Side-chain swaps in a nanobody against 4-carboxymuconolactone decarboxylase

A single tryptophan stands out among the residues of this site on 4-carboxymuconolactone decarboxylase from Pseudomonadota. The rest of the site is mostly helical, with a loop containing two prolines. All structures and binding changes described here are a computational model's predictions, and none has been observed.

Target sequence: MSDSAFDDNERFLAGLALRKQVLGESHVERSMTAALDDPFLRPIQQMTVEFGWGQVWNRPGLPLKVRSFLSVAFLAALGKHAELRTHIRGALNNGATPEELSEVLLQAAVYCGMPVGLECFRIAKEVLDERPTE

Starting nanobody sequence: QVQLVESGGGLVQAGGSLRLSCAASGSIDNIILSGWYRQAPGKQRELVATILNNGNTYYADSVKGRFTISRDNAKNTVYLQMNSLKPEDTAVYYCRHLIIRGGYLTFYWGQGTQVTVSS

Predicted structure:
């Protein structure tokens, strides 16, 4: 009954709820399901949910949108494009506008290099083109 | 700002049922997680049940099969249906919400409602 593949402690549950709110239910469900199917993936998912989302993202000191902007900037700088795409969607879910995302990526471009900026703008445009316009 | 008001506590005989409600009011963008906690005299506050915004529920082993948490999103209200009550369930019950308000994330607690189960 309580034999979950994860430690369903209070921090983990809050982190899971918040991660789904920000990054989207289906994205998170796929990641969690993959970890159920492969025990190798469970520890990193436990840490991601419990500490990343349940400890840091759950802190009241910054608006969720600002945390999304920081994440987008870090992932752009690191060249983590799959994660960048996910967090651009998360920023939009947190109320970011395309203009605000442009400002974040411009900042990253001048600090991290124009090739970073050009590539991340292409990725952001792809994400924006996926969304309904109505 | 945000206020949580619990109701539905009281005195009940063992084997009986109670339904607790916790209504949230104020400036709320979203409630992403809700939970019920209890604190018996001389004990630490413990998590009883949790419901996530997607409807998934989690229960302490001591209440599984007897208690049910549910939520009415339109009313920003969370419920705890408590069946087959035992004297060991006697405690002050608190609701807790994780709420997005003005783009910020904060936990809010209710004031608590007494549940007393007589043998």
């Amino acid at each position: 009954m309580s034999d979950s593949a994860f430690d369903d402690n209070e921090r983990f549950l809050a982190g899971l709820a918040l991660r789904k709110q920000v990054l989207g239910e289906s994205h998170v469900e796929r990641s969690m399901t993959a970890a159920l199917d492969d025990p190798f993936l469970r520890p990193i998912q436990q840490m991601t949910v419990e500490f990343g989302w349940g400890q840091v993202w759950n802190r009241p000191g910054l608006p969720l949108k600002v945390r999304s902007f920081l994440s987008v900037a870090f992932l752009a700088a690191l060249g983590k494009h799959a994660e960048l795409r996910t967090h651009i969607r998360g920023a939009l879910n947190n109320g970011a506008t395309p203009e605000e995302l442009s400002e974040v990526l411009l900042q990253a471009a001048v600090y991290c290099g124009m090739p970073v900026g050009l590539e991340c703008f292409r990725i952001a445009k792809e994400v924006l083109d996926e969304r309904p316009t109505e | 700002q945000v206020q949580l008001v619990e109701s539905g506590g009281g005195l009940v005989q063992a084997g009986g049922s109670l339904r607790l409600s916790c209504a949230a009011s104020g400036s709320i963008d979203n409630i992403i997680l809700s939970g019920w906690y209890r604190q018996a005299p001389g004990k630490q506050r413990e998590l009883v049940a949790t419901i996530l915004n997607n409807g998934n529920t989690y229960y302490a082993d001591s209440v599984k099969g007897r208690f049910t948490i549910s939520r009415d999103n339109a009313k920003n209200t969370v419920y705890l249906q408590m069946n087959s009550l035992k004297p060991e369930d006697t405690a002050v019950y608190y609701c807790r919400h994780l709420i997005i308000r003005g783009g910020y994330l904060t936990f809010y607690w209710g004031q608590g409602t007494q549940v007393t189960v007589s043998s």

Residues are numbered sequentially along each chain, without an antibody numbering scheme. Every swap is in the binder, whose three variable loops are CDR1, CDR2 and CDR3. Each variant is built on the running best and compared with it, beginning with the starting design.

What does L105Y, in CDR3, do to the complex?

Prediction: It destabilizes the complex greatly and is dropped. Binder L105 rests against target L18 and N58, while the tyrosine variant cannot be placed reliably on the target. A rigid ring with a hydroxyl is probably too bulky for the space that leucine occupies.

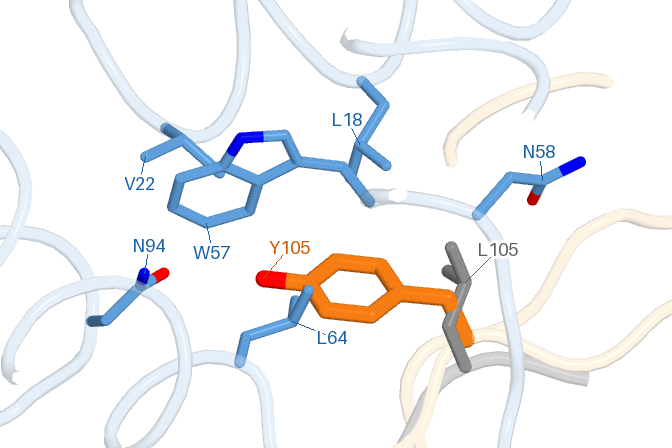
L105Y overlaid on the earlier pose near target L18, W57 and N58, with the old side chain gray, the new one orange and target residues blue. Dashes in these pictures mark polar contacts in a single prediction; some don't hold up in repeat predictions, and the text doesn't count them.

How does Y58K/L98P, spanning CDR2 and CDR3, fare?

Prediction: It comes out behind and is set aside. Binder Y58 lies against target D8 and L13, and binder L98 only grazes target A14 and N58. The variant has no dependable pose. Losing the aromatic surface could be costly, as could constraining the backbone with proline.

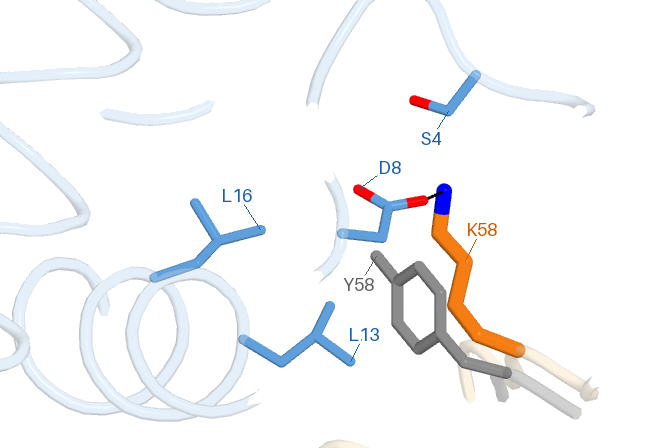
Y58K beside target D8, L13 and L16.

What follows from N53Y/L105F, in CDR2 and CDR3?

Prediction: The modelled interface deteriorates sharply, so neither swap is kept. Binder N53 normally hydrogen-bonds to target Q21, but no trustworthy pose remains to show what replaces that bond. Phenylalanine at binder 105 may crowd target L18 and N58, as suspected for tyrosine, although N53Y could also be responsible.

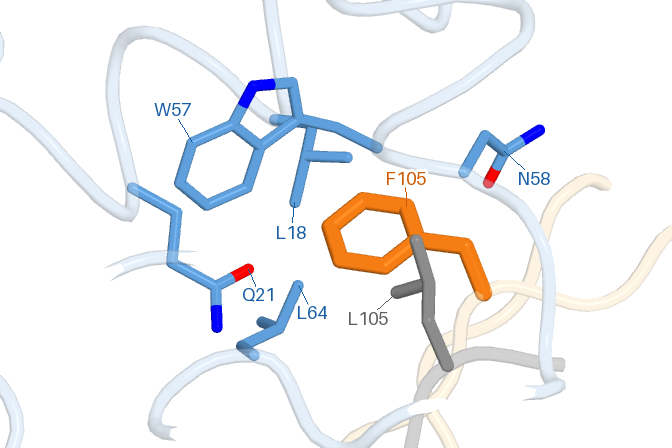
L105F among target L18, Q21, W57 and N58.

What is the effect of I100V/Y104D, both in CDR3?

Prediction: The effect is strongly negative, and the pair is discarded. In the running best, binder I100 touches target Q21 and L64, while binder Y104 covers target L62 and P63. The variant's placement is uncertain. Both swaps remove nonpolar surface, and aspartate seems a poor partner for leucine and proline.

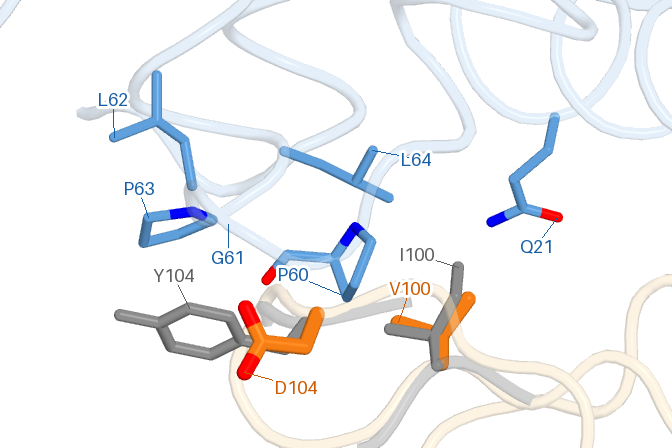
I100V/Y104D overlaid on the earlier pose near target Q21, L62, P63 and L64.

How does I32F/T50N/Y58F/I100M, spread over all three loops, compare?

Prediction: It comes out far behind and is dropped. Binder I32 normally meets target L18 and Q21, binder T50 and Y58 share target L13, and binder I100 reaches target L64. Most of the replacements remain hydrophobic, so altered shape may matter, but with no reliable pose the loss cannot be traced to any one swap.

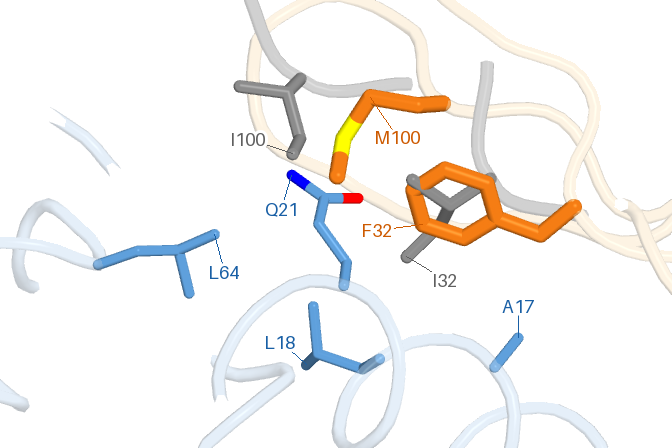
I32F and I100M beside target A17, L18, Q21 and L64.

What happens with R101S/T106G, in CDR3?

Prediction: The effect is about neutral, and the running best stays. Neither arginine nor serine at binder 101 holds a lasting contact. Glycine loses the faint touch of binder T106 on target P60, while binder I32 gains packing on target A17. The two original side chains appear to contribute little here.

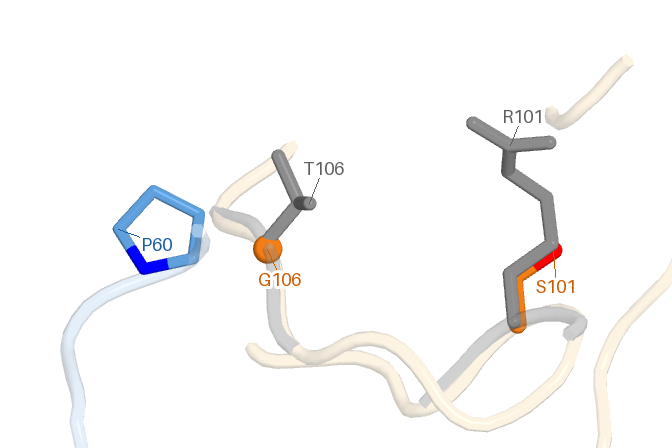
R101S/T106G with target P60.

What does N54D, in CDR2, do on its own?

Prediction: It stabilizes the complex and becomes the running best. Binder N54 hydrogen-bonds to target E25. Aspartate gives up that bond, still packs against E25, and forms a salt bridge with target K20. It also sits near the like charge of target E29, but attraction to the lysine apparently outweighs the repulsion, with almost no change in side-chain size.

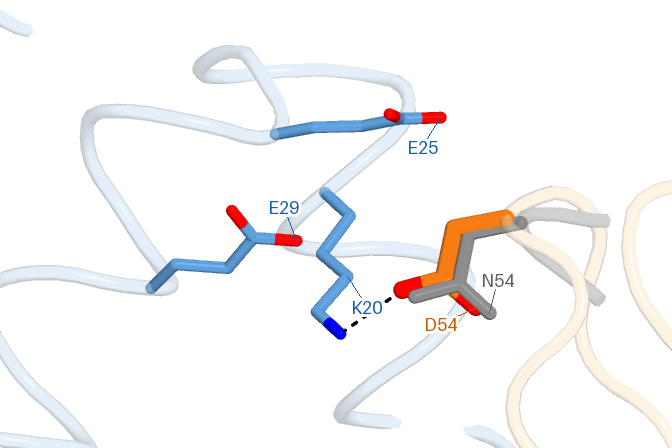
N54D with target K20, E25 and E29.

How does N30S/L33Y/S34A/T106D, in CDR1 and CDR3, turn out?

Prediction: The modelled interface improves, and all four swaps join N54D in the running best. Binder L33 contacts target L13, A14 and A17, whereas tyrosine covers target E10, L13 and A14. Binder D106 gains packing on target P60. Serine at binder 30 loses the hydrogen bond to target Q21, and binder 34 has no steady contact before or after.

Nearby, binder L52 shifts from target L16 to L13, and binder R96 takes over from binder Y37 in packing against target E10. The broad tyrosine ring and the added P60 contact are plausible sources of the gain, though neither is tested alone.

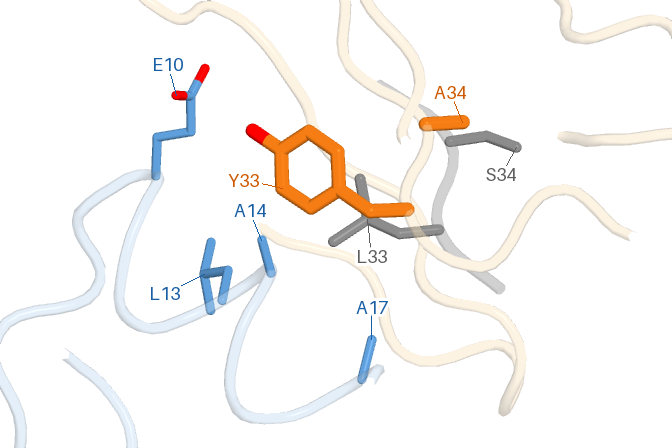
L33Y and S34A beside target E10, L13, A14 and A17.

What comes of I32P/Y58T/D106L/F107V, across the three loops?

Prediction: The complex is destabilized, and the variant is set aside. Proline at binder 32 trades target L18 for A17, and threonine at 58 keeps target L13 but loses D8. Leucine at 106 only brushes target P60, while valine at 107 loses the phenylalanine's contacts with target E10 and A14. The hydrogen bond to target Q21 passes from binder N53 to S30. Despite some new contacts elsewhere, the smaller side chains probably cover the target less well.

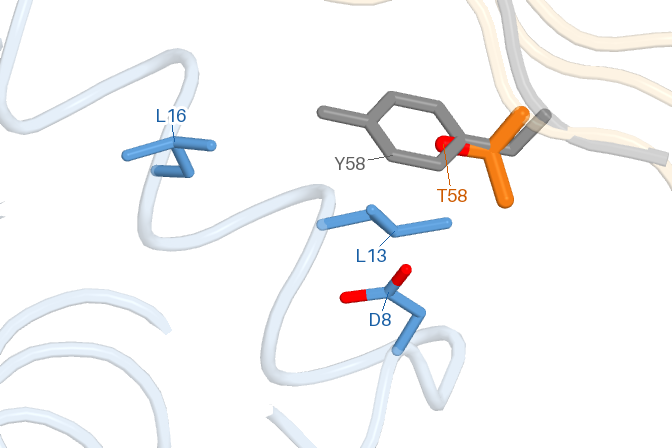
Y58T beside target D8, L13 and L16.

What is the effect of Y33N/Y58F, in CDR1 and CDR2?

Prediction: The effect is strongly negative, and both tyrosines stay. Each lies against target L13 in the running best, but the variant has no credible pose. Small, polar asparagine is unlikely to replace the ring of binder Y33 across target E10, L13 and A14. Removing the hydroxyl from binder Y58 may contribute too.

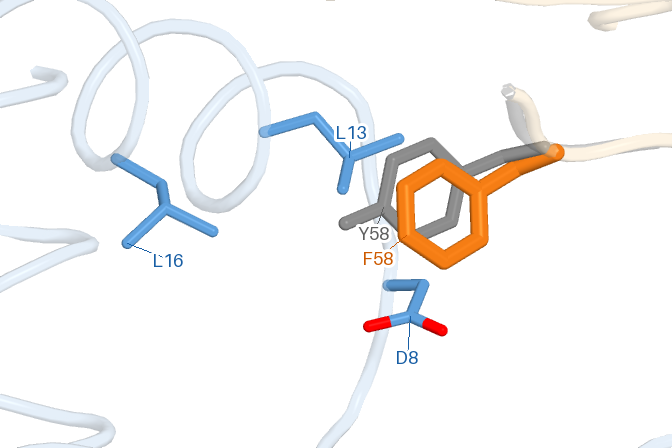
Y58F overlaid on the earlier pose near target D8, L13 and L16.

How does D54Y/Y58K, within CDR2, compare?

Prediction: It comes out behind and is not kept. Tyrosine at binder 54 packs against target K20 and E25 but cannot form aspartate's salt bridge. Lysine at binder 58 makes its own salt bridge with target D8 and touches target M1 and L13, while binder N53 gains a hydrogen bond to the backbone of target A17. These gains apparently fail to repay the loss of the K20 pairing and the ring at 58.

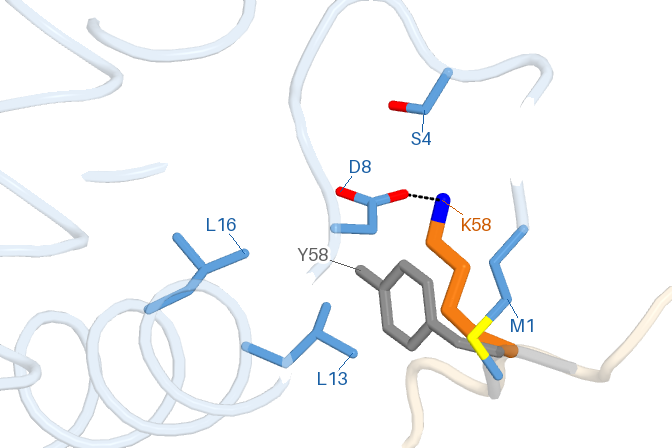
Y58K with target M1, D8 and L13.

What does D54E/R96T/G103R/Y104F do in CDR2 and CDR3?

Prediction: The modelled interface deteriorates severely, and the variant is dropped with its pose unresolved. Threonine cannot reproduce the salt bridge from binder R96 to target E10. Arginine adds bulk where binder G103 makes a backbone-to-backbone hydrogen bond with target L64. The other swaps lengthen the acid facing target K20 and remove a hydroxyl beside target L62 and P63. They look milder, but their effects cannot be separated.

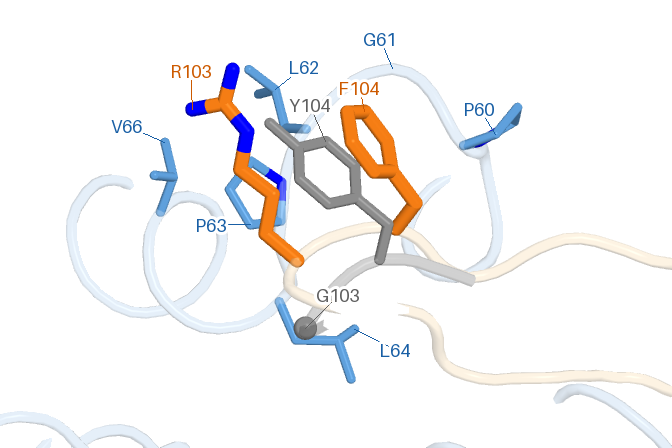
G103R and Y104F overlaid on the earlier pose near target L62, P63 and L64.

What follows from G103I/F107Y, in CDR3?

Prediction: The effect is negative, so the running best stands. Isoleucine at binder 103 keeps the backbone bond to target L64 and adds contact with target P63, but binder Y104 loses target L62. Tyrosine at binder 107 hydrogen-bonds to target N58 instead of packing on E10 and A14. Binder Y37 and L47 replace R96 in packing against target E10. The new contacts seem to displace more useful ones.

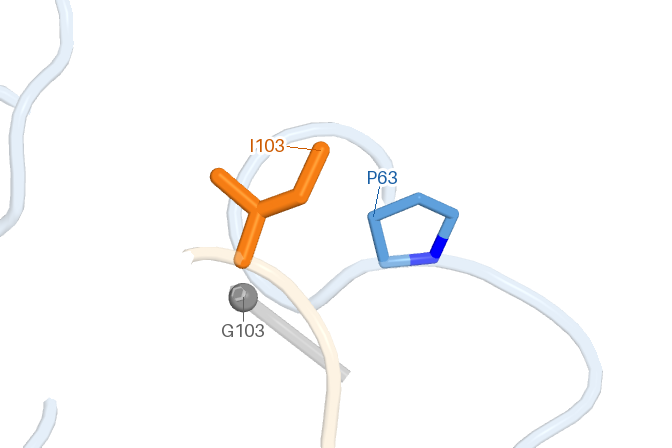
G103I beside target P63.

How does R96K/I100V, also in CDR3, fare?

Prediction: It comes out roughly level and is not adopted. Lysine preserves the salt bridge to target E10 without arginine's packing, suggesting that charge is what matters most at binder 96. Valine at binder 100 loses steady contact with target Q21 and L64 at little apparent cost. That points to Y104D as the likelier cause of the earlier I100V/Y104D result, though the backgrounds differ.

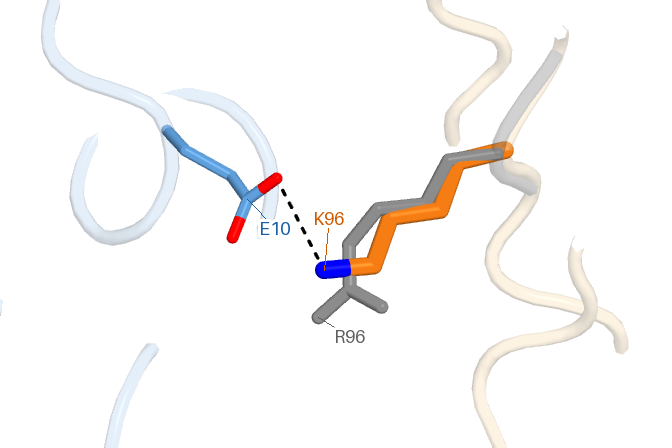
R96K with target E10.

What happens with Y58F/L98I/Y104G/L105S, in CDR2 and CDR3?

Prediction: The complex is heavily destabilized, and the swaps are discarded. Phenylalanine at binder 58 retains target D8 and L13, and isoleucine at 98 settles against target A14. However, glycine at 104 loses target L62 and P63, and serine at 105 only skims target L18, N58 and L64, where leucine packs. Binder N53 also loses its bond to target Q21. Stripping nonpolar surface from two neighbouring CDR3 positions is the likeliest explanation.

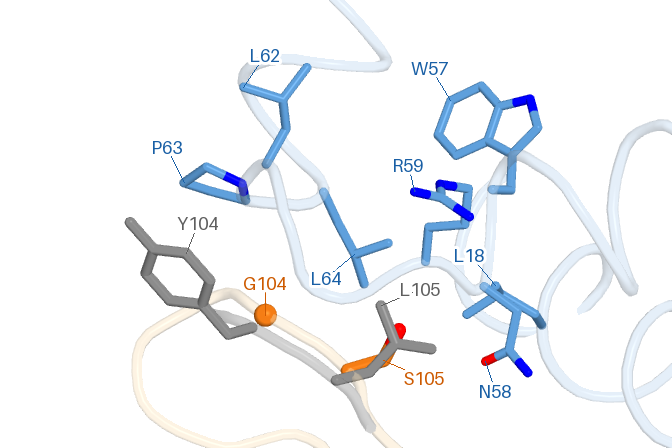
Y104G and L105S near target L18, N58, L62, P63 and L64.

What is the effect of S30K/L105V, in CDR1 and CDR3?

Prediction: The effect is positive, and this variant becomes the running best. Lysine at binder 30 reaches target Q21 with a hydrogen bond that serine lacks. Valine at binder 105 keeps target N58 but gives up L18 and L64, while binder I32 gains target A17 and binder L98 packs against target N58. The restored bond may help, or the compact valine may let its neighbours sit closer.

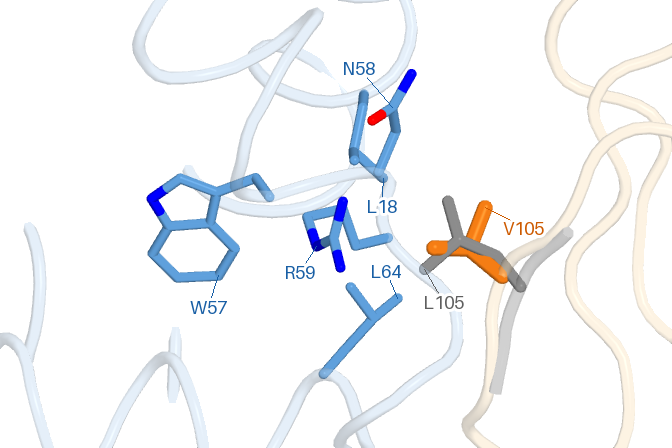
L105V beside target L18, W57, N58 and L64.

How does G103R/Y104D/V105I/D106G, a continuous stretch of CDR3, turn out?

Prediction: It comes out far behind and is dropped. In the running best, these residues bond to the backbone of target L64 and pack against target L62, P63, N58 and P60. No reliable pose survives their replacement. G103R and Y104D both appear in earlier large losses, which makes them suspects without isolating either.

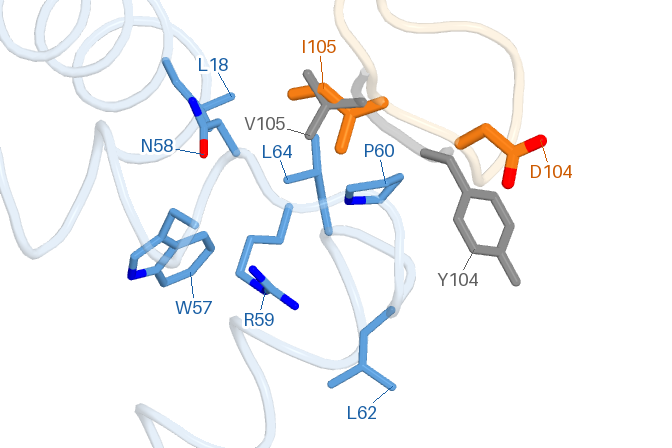
Y104D and V105I overlaid on the earlier pose near target N58, P60, L62 and L64.

The best design overall carries N30K/L33Y/S34A/N54D/L105V/T106D. It is predicted to be far ahead of the starting design, and its interface is modelled with confidence.

Final nanobody sequence: QVQLVESGGGLVQAGGSLRLSCAASGSIDKIIYAGWYRQAPGKQRELVATILNDGNTYYADSVKGRFTISRDNAKNTVYLQMNSLKPEDTAVYYCRHLIIRGGYVDFYWGQGTQVTVSS

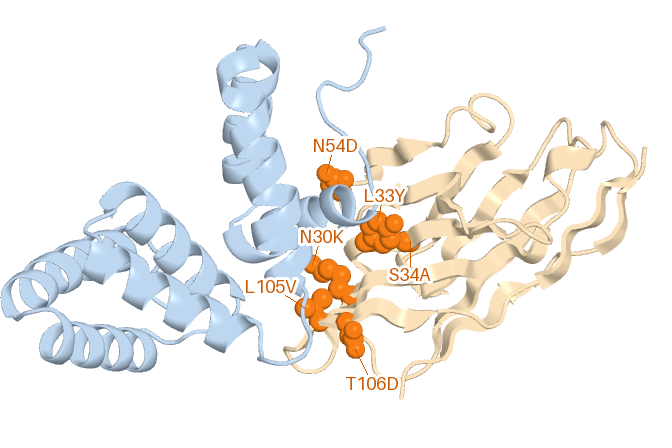
The final complex, with the target pale blue, the binder pale orange and side chains that differ from the start shown as orange spheres.

The predictions favor a binder that covers the target's nonpolar patches and pairs with the charges beside them. The clearest preference is aspartate at binder 54, facing target K20, since that gain comes from a single swap. A positive side chain at binder 96, either arginine or lysine, suits target E10. Combined swaps give more tentative support to tyrosines at binder 33 and 58 over target L13, phenylalanine at 107 against target E10 and A14, and a hydrogen-bond donor at 30 for target Q21.

Along target N58 to L64, the predictions favor glycine at binder 103, tyrosine at 104 and a modest aliphatic residue, valine or leucine, at 105. They argue against an aromatic ring at 105, against shrinking or charging 104, and against trading established packing for a new polar contact.